Designing a nanobody against a HicB family antitoxin

The target is a bacterial HicB family antitoxin from a type II toxin-antitoxin system, possibly a single domain of it: MSEYPFELHSLSEEDGGGYLITFPDFSECISDGETPEEAIRNGMDALRETIAALESTGFSVPKPGIA

The binder is a nanobody, which starts as: QVQLQESGGGLVMTGGSLRLSCAVSGRNLLSSVIAWFRQAPGKEREFVSGMRVYEGTTYSADSVKDRFTISRDKTKNTVYLQMNSLKPEDTAVYYCAAVKHGFFLLTMDPNYYDYWGQGTQVTVSS

This is the structural model for those sequences.
């Protein structure tokens, strides 16, 4: 899998705590986890599934950007 | 563990209104898509309305989009489906569902949802 940059954000207790991971090259590829490691792991799963869905529906897959 | 619990179903006359609730417990679903599906007897489960929780964007099936509104109350960790102008063809068991991750393309396909509630019956009489 190509290297796509990601961003981690801590979540407030009002938002339930933990961490949110986003992928700037994809408009709606996000995930979360209780720890940074879990969020990254869940994010990589989300990224893999998003790419597979784009390919299966005939949409282009964004190329990795500069983070 | 994530658990979803629907409530608010019942019997209503054609033209009436109901509001369904989906209480979310367990871990944070901010990155998720939460959606309502419904299933009438002998039919496949079909998408009704969904929300991308972090962005707050909503989307609905064409058959319901001017009658049903999905919303969320952060303070109660609850998602609602306001159903107005109900018709007999809206009769079904309504399920709330959530994905583990945010996807933008396949959130109308029930096979991509990881968590499901038990369902609540809505019956619309003529």
């Amino acid at each position: 899998m190509s290297e796509y940059p990601f961003e981690l954000h801590s979540l407030s207790e009002e938002d339930g705590g933990g961490y949110l991971i986003t992928f700037p090259d994809f408009s709606e590829c996000i995930s979360d986890g209780e720890t940074p490691e879990e969020a990254i792991r869940n994010g990589m799963d989300a990224l893999r599934e998003t790419i597979a869905a784009l390919e299966s529906t005939g949409f282009s897959v964004p190329k990795p950007g500069i983070a | 563990q994530v658990q979803l619990q629907e409530s608010g179903g019942g019997l209503v006359m054609t033209g009436g209104s109901l509001r369904l609730s989906c209480a979310v417990s367990g871990r944070n679903l901010l990155s998720s898509v939460i959606a309502w599906f419904r299933q009438a007897p002998g039919k496949e489960r079909e998408f009704v309305s969904g929300m991308r929780v972090y962005e707050g964007t909503t989307y609905s099936a064409d058959s319901v989009k001017d009658r049903f509104t999905i919303s969320r109350d952060k303070t109660k960790n609850t998602v609602y489906l306001q159903m107005n102008s109900l018709k007999p063809e809206d009769t079904a068991v309504y399920y709330c569902a959530a994905v583990k991750h945010g996807f933008f393309l396949l959130t109308m396909d029930p096979n991509y949802y990881d968590y499901w509630g038990q369902g609540t019956q809505v019956t619309v009489s003529s």

The site combines a target strand around Ile30, Ser31 and Asp32, a helix that includes Asn42 through Leu54, and loops bearing acidic residues such as Asp15 and Glu28. At the start, the nanobody's CDR1 loop lies by the strand and Asp15, CDR2 faces Glu28 and Ile30, and CDR3 spans strand and helix. Numbering is sequential along each chain and follows no antibody scheme.

All structures here are computed, and each mutation's effect is inferred from how a predicted interface is rated, with nothing measured. Each variant is made from the best design so far, called the template, and compared with it.

What happens on changing leucine 30 to lysine in the binder's CDR1? Predicted affinity rises, and this variant becomes the template. The leucine rests against the target's Leu11 and Asp15. Lysine keeps the Leu11 contact, touches Gly16 and Asp32, hydrogen bonds to the Gly17 backbone and forms a salt bridge with Glu34. Nearby, binder Ser31 gains a backbone hydrogen bond to target Asp32, while binder Asn28 loses its bond to Asp15. Lysine probably suits this spot because it offers both a hydrocarbon stem and a positive tip for the acidic surroundings.

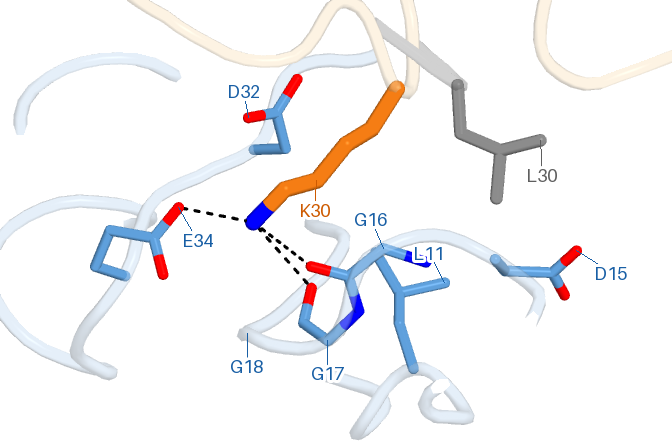
Leucine 30 to lysine, with the old side chain gray, the new one orange, and target residues including Leu11, Gly17, Asp32 and Glu34 blue. Throughout, dashed lines are the polar contacts of just the one model drawn; a bond that most other predictions lack is treated as absent in the text.

How does the binder respond to changing tyrosine 54 to valine in CDR2? Its predicted affinity falls, so tyrosine stays. The ring lies against the target's Leu20 and Ile30, a hydrophobic patch on the strands. Valine is hydrophobic too but may be too short to reach them, although its modelled position is too uncertain to confirm this.

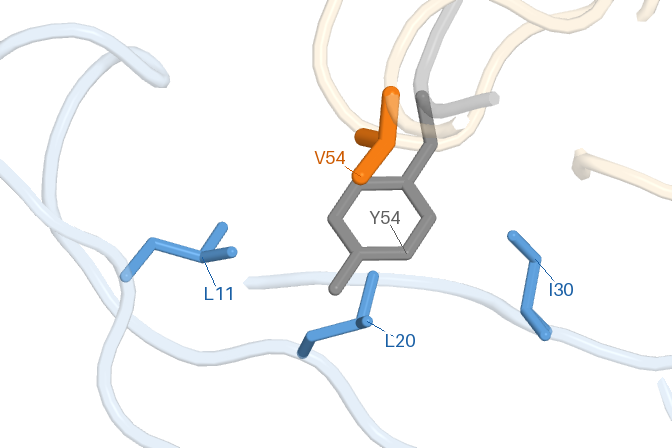
Tyrosine 54 to valine, beside target Leu11, Leu20 and Ile30.

What about arginine 52 to leucine, in the same loop? Predicted affinity falls sharply, and the mutation is dropped. Arg52 forms a salt bridge with target Glu28 in the starting design, yet in this template it only grazes Ser27 and Glu28. The leucine variant cannot be placed reliably. Losing a positive charge near Glu28 may matter, but such light contacts do not explain so large an effect.

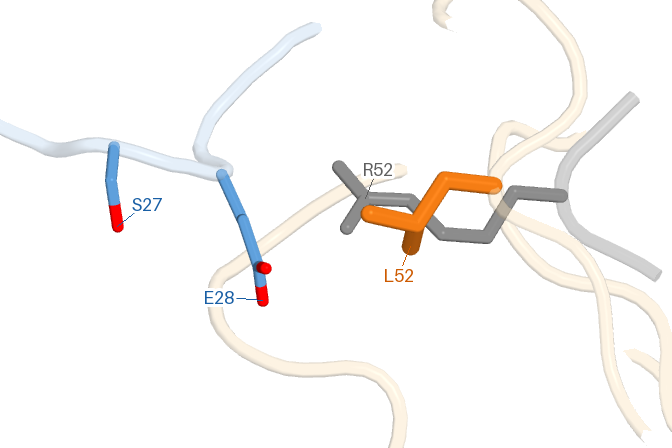
Arginine 52 to leucine, near target Ser27 and Glu28.

In CDR3, what comes of changing glycine 102 to tryptophan? The result is a fall in predicted affinity, and the template stands. Gly102 shares a main-chain hydrogen bond with target Ile30. Tryptophan touches target Glu28 but gives up that bond, and the binder's neighbouring His101 loses contact with target Asp45. The added side chain seems to disturb how the loop meets the strand.

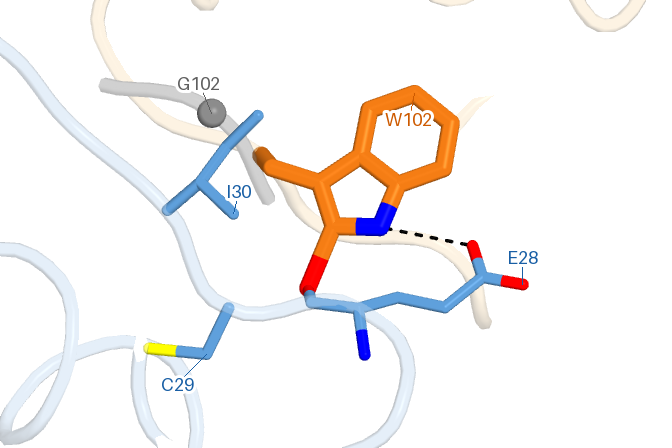
Glycine 102 to tryptophan, with target Glu28, Cys29 and Ile30.

One position earlier, does histidine 101 to leucine help or hurt? Predicted affinity falls, so histidine is retained. His101 hydrogen bonds to the target's Ser31 and nestles against Asn42, Asp45 and Ala46, linking strand and helix. The prediction leaves the leucine's placement unclear, but its side chain cannot hydrogen bond, a likely drawback among these mostly polar neighbours.

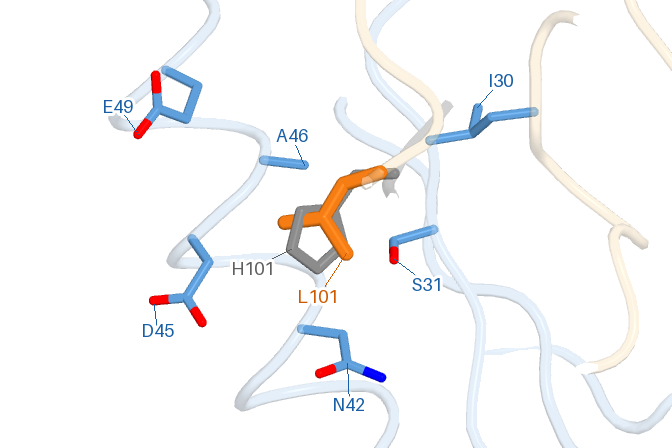
Histidine 101 to leucine, among target Ser31, Asn42, Asp45 and Ala46.

Back in CDR1, what does asparagine 28 to histidine do? Predicted affinity holds about level, and the template keeps asparagine. Asn28 only brushes the target's Gly16, whereas the histidine ring makes fuller contact with it. Extra contact alone, then, need not improve a design.

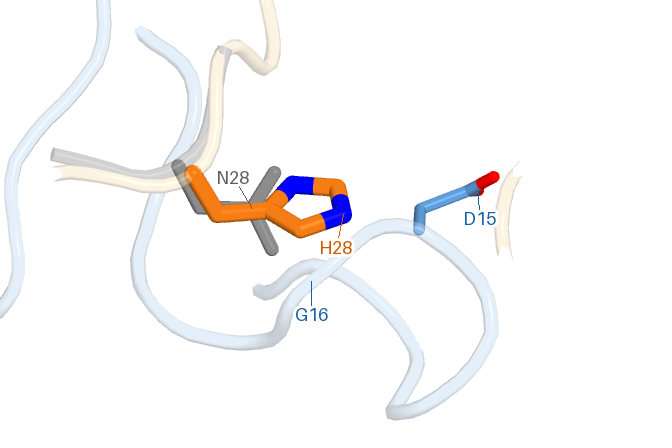
Asparagine 28 to histidine, next to target Asp15 and Gly16.

What follows from changing valine 99 to arginine, near the beginning of CDR3? Predicted affinity rises, and the mutation is carried forward. Valine has no consistent contact with the target, but the longer arginine reaches Glu49 on the target helix and forms a salt bridge. The gain plausibly comes from giving an idle position a partner of opposite charge.

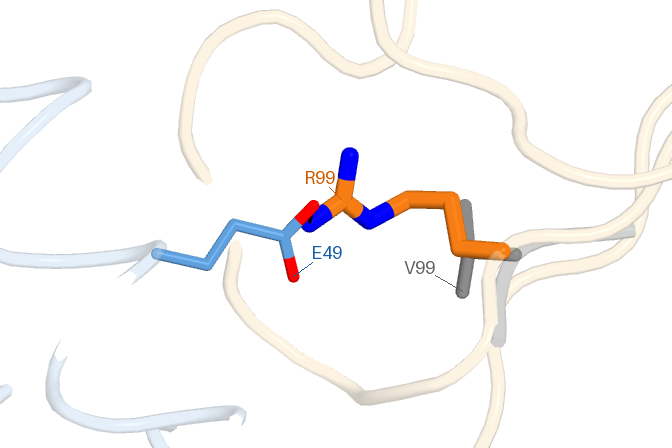
Valine 99 to arginine, with target Glu49.

Further along CDR3, how does phenylalanine 103 to isoleucine fare? It brings a large rise in predicted affinity and gives a new template. Before the change, Phe103 touches target Ala53 and makes a main-chain hydrogen bond with target Glu28. Isoleucine instead settles against Ala46 and Glu49 on the helix, and the main-chain bond to Glu28 passes to binder Phe104.

Phe104 also gains contact with target Ile30, and binder Leu105 with Glu28, while binder Arg52 loses its contact and salt bridge with Glu28. The smaller, branched side chain appears to let this stretch of CDR3 seat itself differently, so the benefit may extend well beyond the mutated residue.

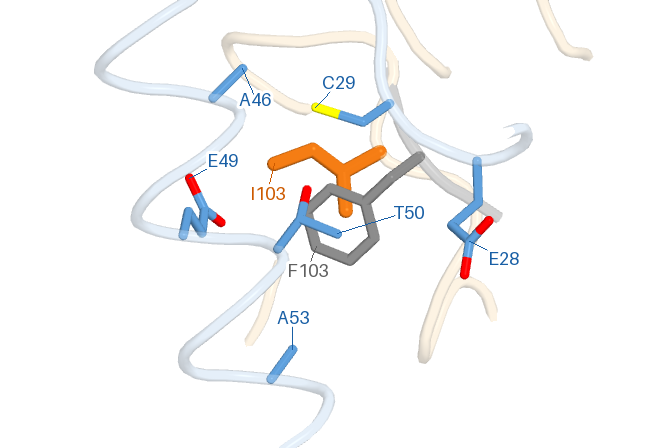
Phenylalanine 103 to isoleucine, with target Glu28, Ala46, Glu49 and Ala53.

On this template, what is the effect of glycine 102 to serine? Predicted affinity falls steeply, and glycine stays. Serine preserves the main-chain bond with target Ile30 and adds a hydrogen bond to Glu28. Binder Arg52 regains its salt bridge, and binder Lys100 bonds to target Asn42. However, the binder's Glu55 now sits close to the like-charged Glu28, and its Tyr54, Ile103 and Phe104 lose contact with target Leu11, Ala46 and Glu28, respectively. The new polar bonds apparently cannot make up for repulsion and a looser fit.

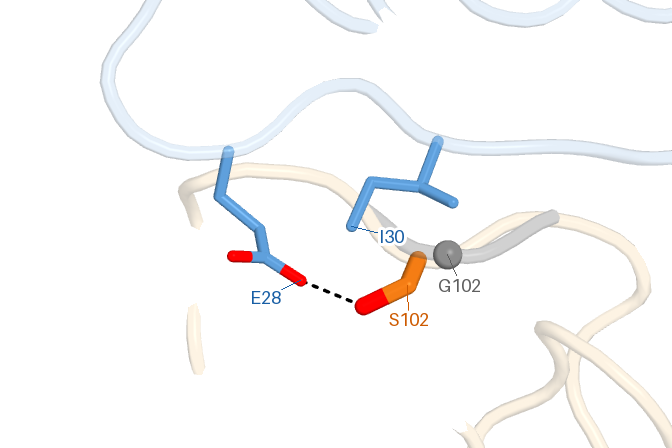
Glycine 102 to serine, beside target Glu28 and Ile30.

Does changing glutamate 55 to aspartate in CDR2 make a difference? Predicted affinity falls, and the variant is set aside. Glu55 skims the target's Ile30, while aspartate, with the same charge and one carbon fewer, makes no lasting contact. Binder Phe104 also loses its contact with Ile30, so the cost may be partly indirect.

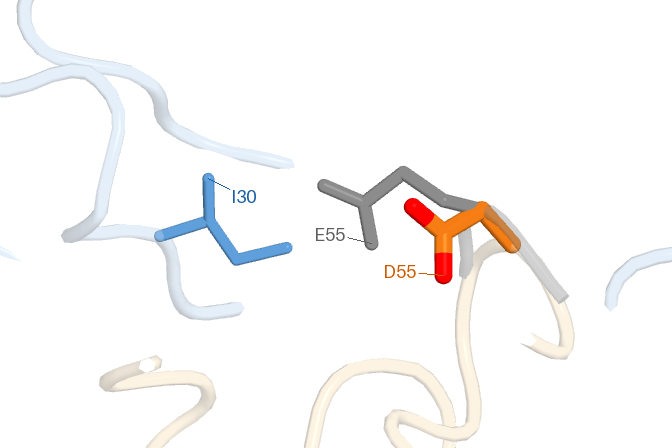
Glutamate 55 to aspartate, near target Ile30.

What happens with arginine 99 to tyrosine in CDR3? There is a large fall in predicted affinity, so arginine remains. Tyrosine still reaches target Glu49, but a hydrogen bond replaces the salt bridge. Binder Ile103 loses contact with Glu49, and binder Phe104 loses both its contact and its main-chain bond with target Glu28, which the binder's Arg52 and Leu105 engage instead. Since arginine outperforms both valine and tyrosine, positive charge seems to matter here as well as reach.

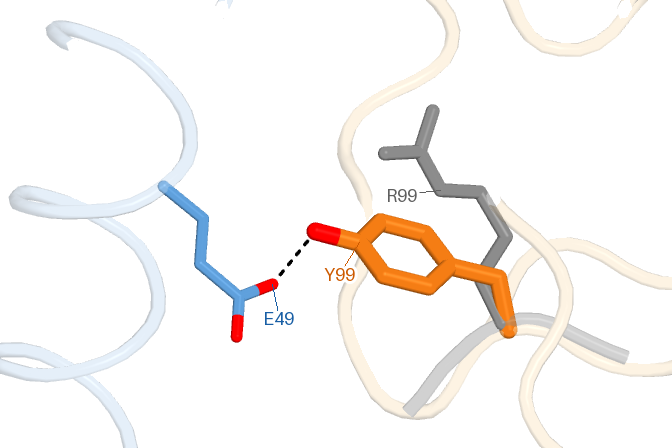
Arginine 99 to tyrosine, with target Glu49.

Where does histidine 101 to alanine leave the design? Predicted affinity falls far below the template's, and the mutation is discarded. In this template His101 hydrogen bonds to the target's Ser31 and Asp45 and also lies against Asn42 and Ala46. No dependable arrangement emerges for the alanine variant. Taken with the leucine result, this suggests that the position needs both the bulk and the polar atoms of the ring.

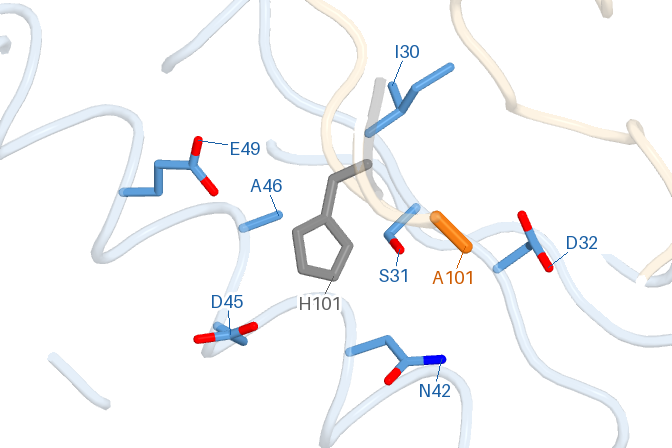
Histidine 101 to alanine, laid onto the template's pose, with target Ser31, Asn42, Asp45 and Ala46.

How about leucine 105 to tyrosine, also in CDR3? Predicted affinity falls, leaving the template unchanged. Leucine touches the target's Glu28 and Leu54. Tyrosine keeps both and adds Thr50, while binder Leu106 gains contact with target Ala53. These contacts do not account for the fall.

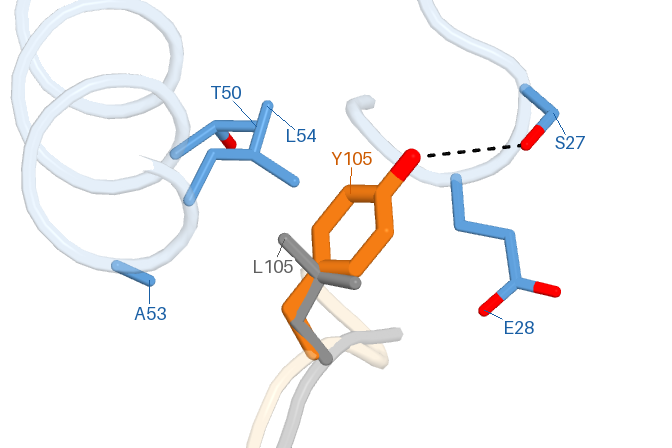
Leucine 105 to tyrosine, among target Glu28, Thr50, Ala53 and Leu54.

Next door, what does phenylalanine 104 to arginine do? Predicted affinity falls heavily, and the variant is not kept. Phe104 lies against the target's Glu28 and Ile30 and holds the main-chain bond with Glu28. Arginine could in principle pair with that glutamate, but the prediction gives it no trustworthy position. This spot may need a nonpolar side chain despite the acid nearby.

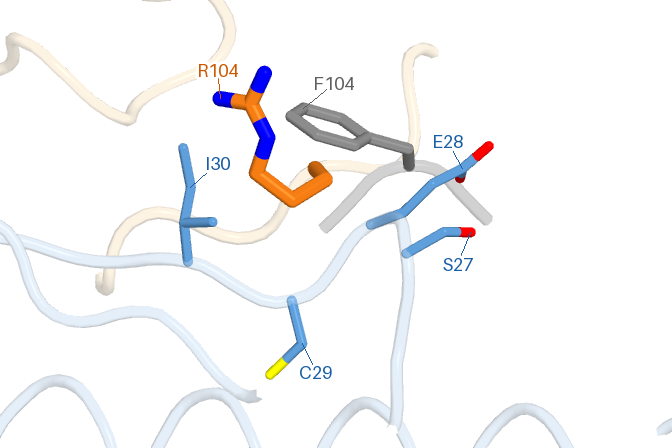
Phenylalanine 104 to arginine, with target Ser27, Glu28, Cys29 and Ile30.

What results from changing glycine 102 to isoleucine? Predicted affinity falls a long way, and glycine is kept. Isoleucine retains the main-chain bond with target Ile30 and leans against that residue, and binder Arg52 gains a salt bridge with target Glu28. But binder Phe104 leaves Glu28 and Ile30 for the target's Leu54 and Phe59, and binder Leu105 loses Glu28 too. Tryptophan, serine and isoleucine differ widely yet all do worse, which suggests that the loop relies on glycine's flexibility or its lack of a side chain.

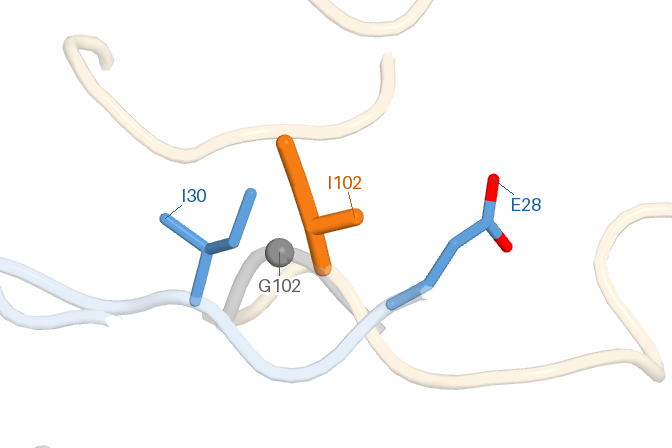
Glycine 102 to isoleucine, beside target Glu28 and Ile30.

How does the binder respond to changing phenylalanine 104 to leucine? Its predicted affinity rises, and the mutation joins the template. Leucine keeps the main-chain bond and the contact with target Glu28 but no longer touches Ile30. Binder Arg52 now meets Ile30 and hydrogen bonds to the Glu28 backbone. A smaller side chain that is still nonpolar may preserve the seating of CDR3 while leaving room for Arg52.

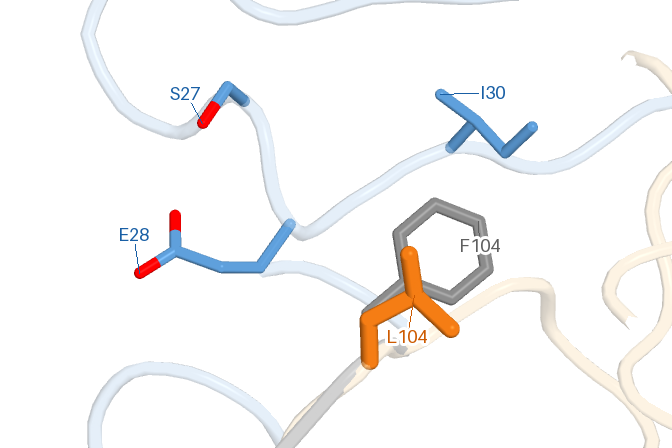
Phenylalanine 104 to leucine, with target Ser27, Glu28 and Ile30.

The best design overall combines leucine 30 to lysine, valine 99 to arginine, phenylalanine 103 to isoleucine and phenylalanine 104 to leucine. Its predicted affinity is far above that of the starting nanobody, and its interface is modelled with confidence.

Its sequence is: QVQLQESGGGLVMTGGSLRLSCAVSGRNLKSSVIAWFRQAPGKEREFVSGMRVYEGTTYSADSVKDRFTISRDKTKNTVYLQMNSLKPEDTAVYYCAARKHGILLLTMDPNYYDYWGQGTQVTVSS

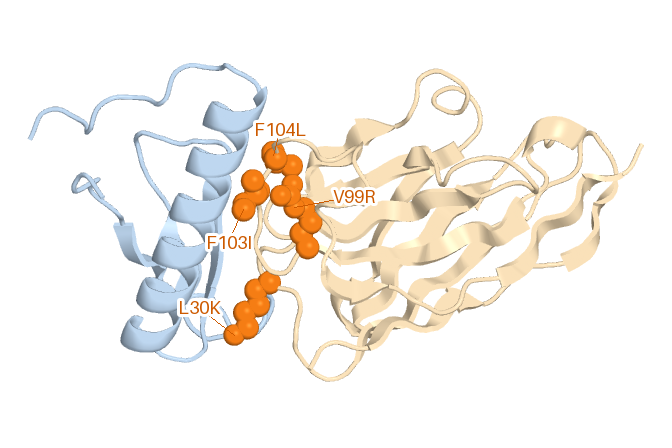
The whole final complex, with the target pale blue, the binder pale orange and the side chains that differ from the start as orange spheres.

For this target, the predictions favor positive side chains placed where they can reach its acidic residues. The binder's Lys30 pairs with target Glu34, and its Arg99 with Glu49. Binder Arg27 and the framework residue Lys74 form further salt bridges with target Asp32 and Asp15, though no variant tests them. In CDR2, the predictions prefer arginine at 52, glutamate over aspartate at 55, and the ring of Tyr54 across the target's Leu11, Leu20 and Ile30.

At the centre, they favor a CDR3 whose main chain bonds to target Ile30 and Glu28 through binder positions 102 and 104. That arrangement does best with histidine at 101 between strand and helix, glycine at 102, and aliphatic side chains at 103, 104 and 105, where isoleucine or leucine beats the aromatic residue tried at each. The changes to avoid, by these predictions, are adding a side chain at 102, removing the charge at 52 or 99, trading the rings at 54 or 101 for aliphatic groups, and putting arginine at 104.